# Side chains for the helix and strand edge of a Toprim domain protein

An aspartate projects from a helix of the target, a Toprim domain-containing protein from Anaerovibrio, beside a hydrophobic patch and an exposed strand edge. A 91-residue minibinder was varied against this site. All structures were predicted, and every effect on binding was judged by computation from the modelled interface, not measured.

Target sequence: MEKKFMNKMDDMELDMVVGGARVYLVTKIRNHLGIVDYHVAQGNYDGDMKDLDKLAEAGKIDELRKKAKMRDNGMLRPGVGLDFIKNMREEGKHVIIIEGRYD

Starting binder: MKVRVIIIKDGKTRIVDLDLEPGKDRKTIKVILDPKDPKNTLELHVKVTKNGNPFVEIDTDNEDYGWFQLVYRDKNGEYTIIVTVKKEEEQ

Here is the predicted structure of the unmutated complex.
């Protein structure tokens, strides 16, 4: 029983390439009180993550969000935001960090 | 560690109180997005890091719904995660 279940889980992992791999866009935003919040957008991308990295480096954030079909996930406080980034990277998920501003 | 999850959808509030071991466990809360199709759900994976910081990772196949999470610590030091779920406006 356990061996068959483990083998089935391995097969399922190989078949779970739907919608691409998880990617997060984390934007550091300083509010007018000087507190840095972490805005998180969540997406999936089935291409090379370097494509998204290049868009971020070029400042083409709207294109990045469209390409990865990103949806906003929320706003995290500094301590939680930093731990989120670390946890997601430890799980093998791609995290792109950018600086943002309110104007 | 105690984590309160407050889910707000369609003007209704659902409260789920969890007890999670930091760095080890996660609990999944399922939210029905379409009452006519219970299989059409949004899954909230509530996690707590080794440092005791809670957050939610969200999974859904439904492209019509969005969410927004806020994490805060109350005056007693206990964490609350507020997750608002709403249908995206068409554009």

That aspartate, target D83, began with hydrogen bonds from binder T49, N51 and N53. Binder strand 5 lay against the same helix and formed salt bridges with target R22 and K93, while strand 6 paired with the target backbone at N73 and M75. Each candidate was built on the running best, initially the starting binder, and compared with it.

## The binder's sheet across the site

Candidate 1 carried F55H, and the modelled interaction got weaker. Binder F55, on strand 5, had rested against target F84, N87 and M88. With histidine, the binder could not be placed reliably. A more polar ring probably suited this largely greasy patch poorly.

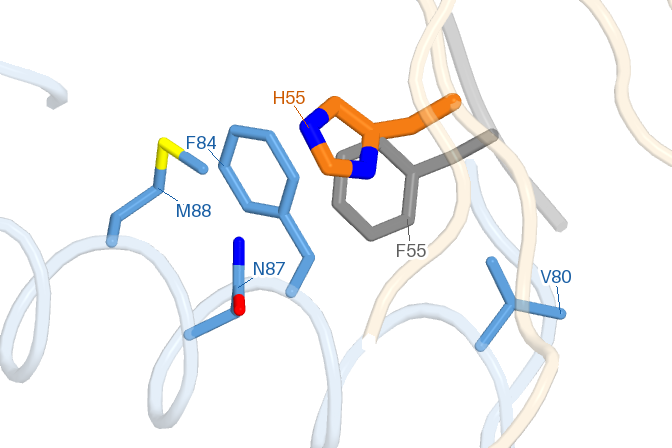
Binder swap F55H beside target V80, F84, N87 and M88, with the old side chain gray, the new one orange and target residues blue. In every panel, a dashed line is a polar contact in that particular model; a bond that most other predictions lack is treated as absent in the text.

Candidate 2 combined T49N and Q69S, and computed binding went down. Binder T49, on strand 4, had hydrogen-bonded to target D83. Binder Q69, on strand 6, had paired with the backbone of target N73 and M75 and touched L76. No dependable pose emerged, and neither swap could be blamed alone.

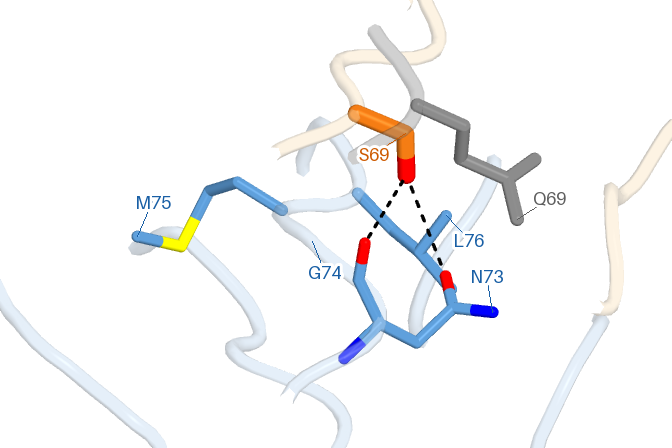
Binder swap Q69S with target N73, G74, M75 and L76.

With I58R on strand 5, candidate 3 was expected to be a weaker binder. The pose shifted, and this position's backbone hydrogen bond moved from target Q42 to R22. Binder D59 lost its salt bridge to target R22, and binder W67 left target Q42 and R71. Accommodating a long, positive side chain seemed to cost more than a new contact between binder V71 and target V80 returned.

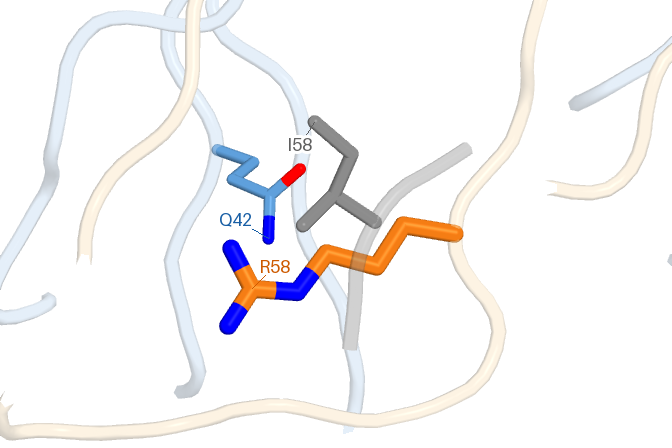
Binder swap I58R next to target Q42.

Computed binding went up with W67F, making candidate 4 the running best. The strand 6 tryptophan had lain against target Q42, R71 and N73; phenylalanine kept only R71 in this model. Elsewhere, binder N53 gained a hydrogen bond to the backbone of target G79. The smaller ring may have let the sheet settle more comfortably.

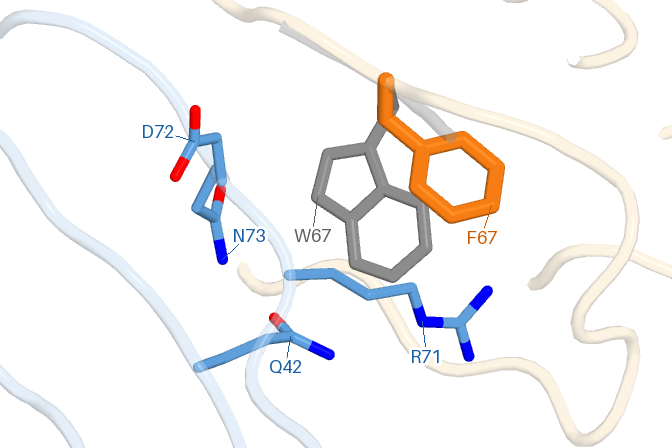
Binder swap W67F among target Q42, R71, D72 and N73.

## The helix face

Candidate 5 introduced F55Y, and the modelled interaction got much weaker. Tyrosine stayed against target F84 and M88 and hydrogen-bonded to N87, but lost the contact phenylalanine now made with V80. Although new contacts appeared, including a salt bridge from binder K50 to target E90, binder N53, E57 and Q69 lost their respective contacts with target G79, M88 and L76. The hydroxyl probably added both length and polarity where neither fitted.

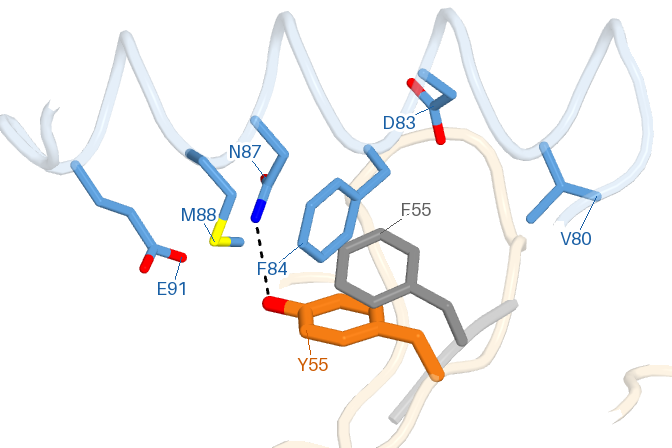
Binder swap F55Y facing target V80, F84, N87 and M88.

N53K, in candidate 6, left computed binding about the same and was not kept. The strand 5 asparagine had hydrogen-bonded to target D83 and the G79 backbone, whereas lysine simply lay along G79, V80 and D83. Those hydrogen bonds appeared replaceable by surface contact.

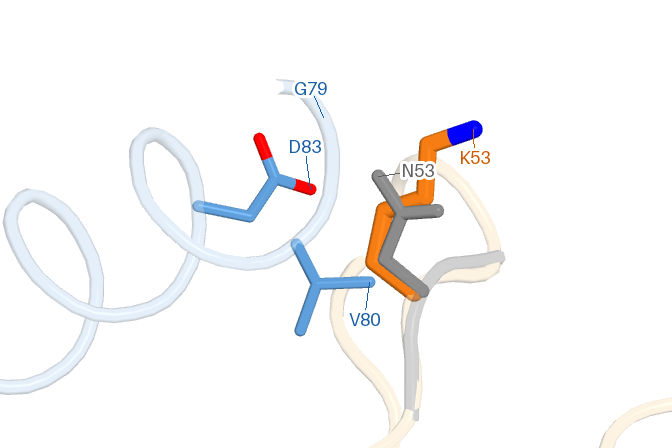
Binder swap N53K near target G79, V80 and D83.

## The strand edge and neighbouring charges

Candidate 7, carrying F68Y and Q69S on strand 6, was expected to be a weaker binder. Tyrosine retained contact with target G74 and M75 and reached H39. Serine preserved the backbone pairing but no longer touched target L76. The pose also moved, drawing binder F55 off target V80 and N87. Shortening Q69 may have mattered, but that swap was never tested alone.

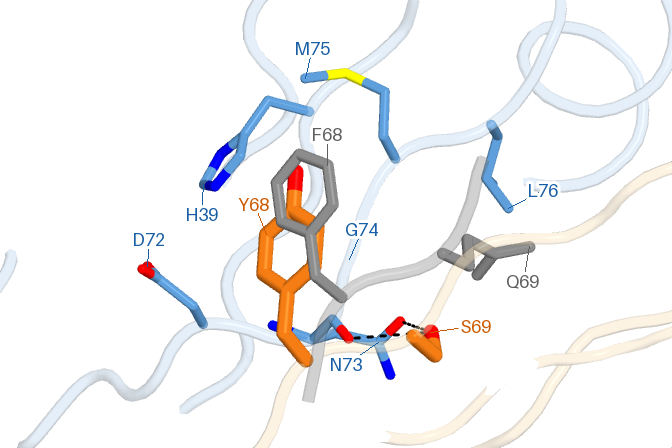
Binder swaps F68Y and Q69S with target H39, N73, G74, M75 and L76.

P54I and E57D came together in candidate 8, and computed binding went down sharply. On strand 5, binder P54 had only grazed target V80, while binder E57 had made salt bridges to target R22 and K93 and a hydrogen bond to Y24. The new pose was too uncertain to interpret. Aspartate may have been too short for those partners, or removing proline may have altered the backbone.

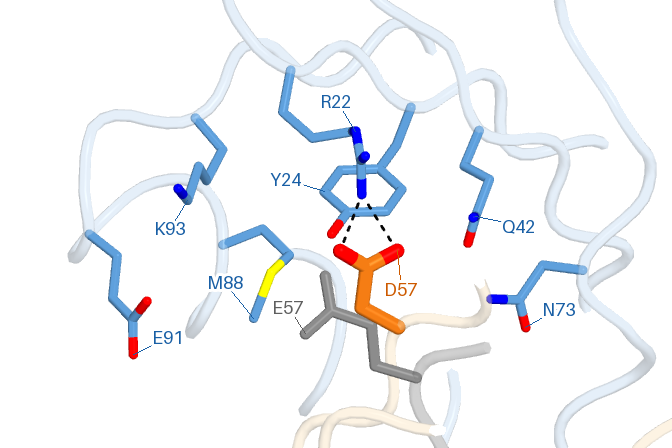
Binder swap E57D among target R22, Y24, M88, E91 and K93.

For candidate 9, F68H, the modelled interaction was essentially unchanged, and the running best kept its phenylalanine. Histidine remained against target G74 but gave up M75, suggesting that a smaller, more polar ring could serve here.

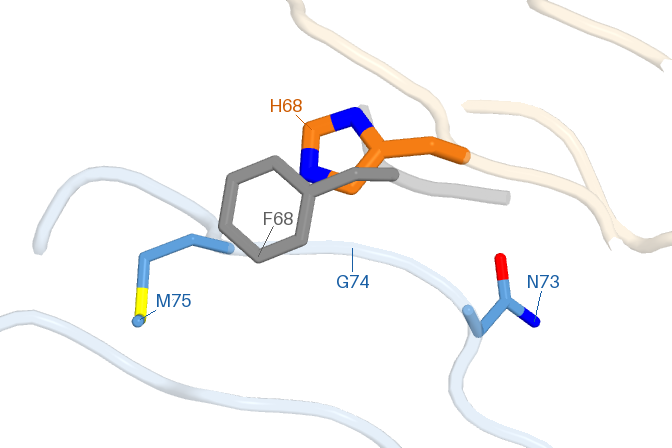
Binder swap F68H beside target N73, G74 and M75.

## Around the helix aspartate

Candidate 10 paired N51D with F55V; it was expected to be a stronger binder and became the running best. In the binder loop, D51 replaced a hydrogen bond to target D83 with a close approach of like charges. Binder V55 touched target D83, F84 and N87, no longer reaching V80 or M88. Binder V71 now met target V80, and binder K47 hydrogen-bonded to target N87 and was no longer close to the like charge of K93. Valine looked the likelier source of the gain, though this pair alone could not establish that.

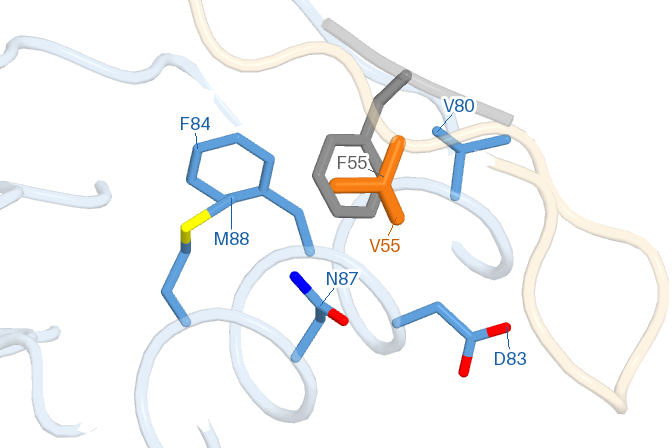
Binder swap F55V against target V80, D83, F84, N87 and M88.

Computed binding held about steady with N53F in candidate 11, which was not carried forward. Phenylalanine covered target G79, V80 and D83 without asparagine's hydrogen bond to D83, and binder V55 also lost touch with that aspartate. As with lysine, added surface contact may have offset the loss.

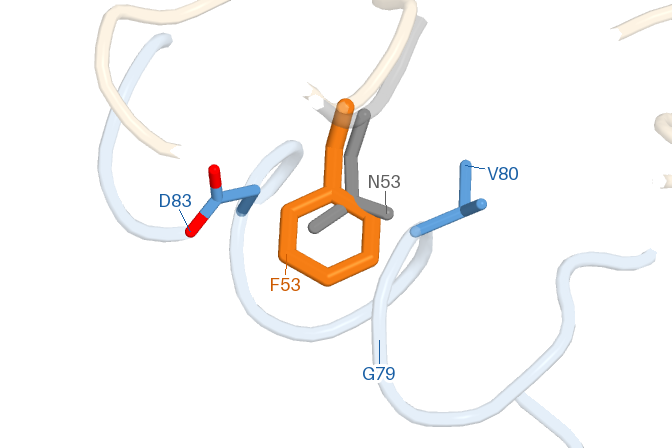
Binder swap N53F over target G79, V80 and D83.

## The aromatic pair and the central glutamate

The modelled interaction got far weaker when candidate 12 introduced F68D. The ring had nestled against target H39, D72, G74 and M75, but aspartate only brushed G74. Binder F67 lost target Q42 and N73, and binder Q69 lost a hydrogen bond to target N73. Since histidine had been tolerated, the likely problem was losing the ring, adding negative charge near target D72, or both.

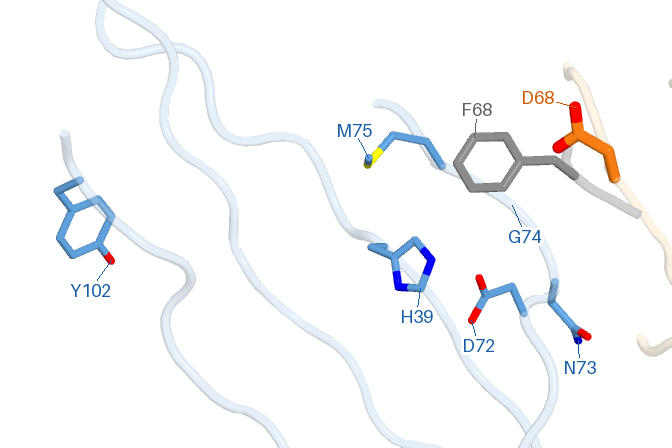
Binder swap F68D with target H39, D72, G74 and M75.

Candidate 13 joined E57D with F67E and was expected to be a much weaker binder. In the running best, binder E57 touched target M88 and formed a salt bridge with K93, while binder F67 lay against target Q42, R71 and N73. The prediction gave no trustworthy arrangement after the swaps. Either the shortened acid or the loss of the ring could have been responsible.

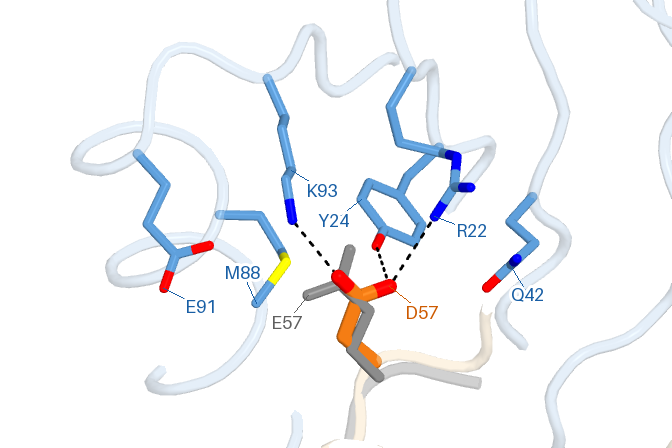
Binder swap E57D near target R22, Y24, M88, E91 and K93.

## The start of the target helix

Candidate 14 made the swap D51N, and computed binding went up, giving a new running best. The restored loop asparagine removed the like-charge pairing with target D83 and hydrogen-bonded to it again, while binder N53 regained its bond to the target G79 backbone. This design differed from candidate 4 only by F55V, so the advance over that candidate could now be credited to valine.

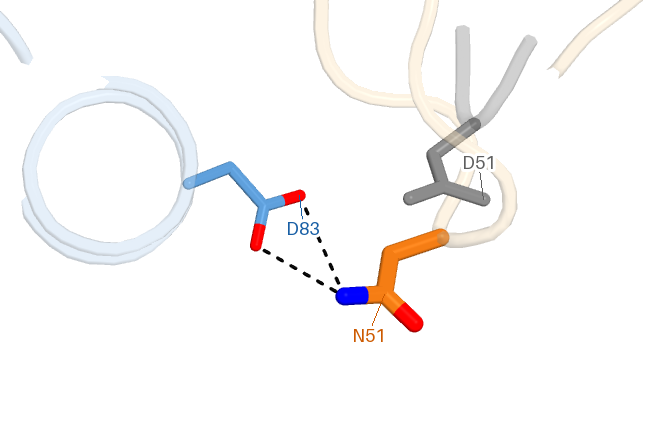
Binder swap D51N beside target D83.

With V71M on strand 6, the modelled interaction of candidate 15 got much weaker. Both side chains touched target V80, and the only contact lost was between binder V55 and target N87. The longer methionine may have pushed the sheet away from the helix, but the contacts did not explain so large a drop.

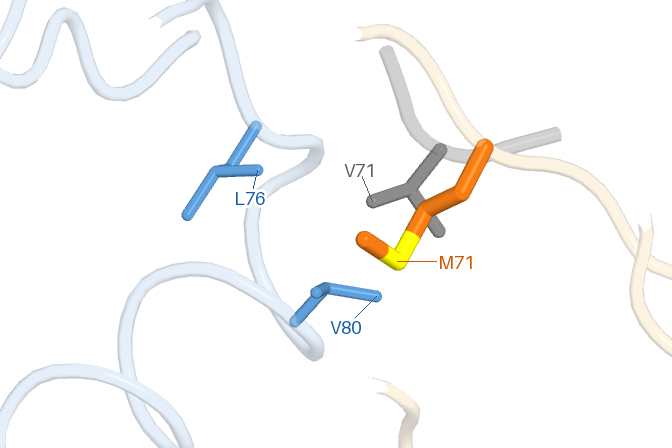
Binder swap V71M next to target L76 and V80.

Candidate 16 carried Y79V on strand 7, and computed binding went down. The binder's tyrosine had leaned on target V80, whereas valine made no consistent contact with the target. It was probably too short to reach from this strand.

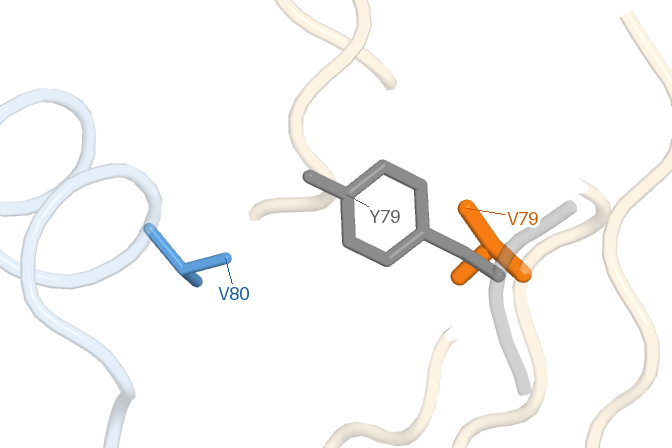
Binder swap Y79V with target V80.

## The whole interface

Candidate 14 was the overall best and was expected to be a far stronger binder than the start. It retained W67F and F55V, with position 51 back at asparagine.

Final binder: MKVRVIIIKDGKTRIVDLDLEPGKDRKTIKVILDPKDPKNTLELHVKVTKNGNPVVEIDTDNEDYGFFQLVYRDKNGEYTIIVTVKKEEEQ

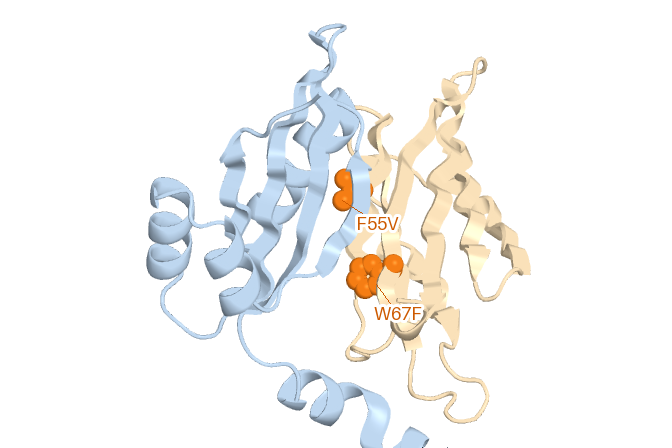
The final complex, with the target pale blue, the binder pale orange and side chains that differ from the start as orange spheres.

Along the target helix, the predictions favored a compact, nonpolar valine at binder position 55, facing target F84 and N87, and neutral hydrogen-bond donors such as binder N51 and T49 beside target D83. Binder position 53 was permissive, accepting lysine or phenylalanine. Target V80 was best served by a short valine at binder position 71 and a far-reaching tyrosine at 79.

Along the target strands, the favored design had phenylalanine rather than tryptophan at binder position 67, a ring at 68, and backbone pairing from Q69 to target N73 and M75. Binder E57 and D59 met target R22, with E57 also reaching target K93, and binder K47 met target E91. The individual value of binder T49, E57 and Q69 was less certain because they changed only in paired swaps, and K47 and D59 were never varied.

The predictions argued against polar rings at binder position 55, negative charge at 51 or 68, arginine at 58, methionine at 71 and valine at 79. Overall, they favored side chains sized to their part of the site, even when a larger one touched more of the target.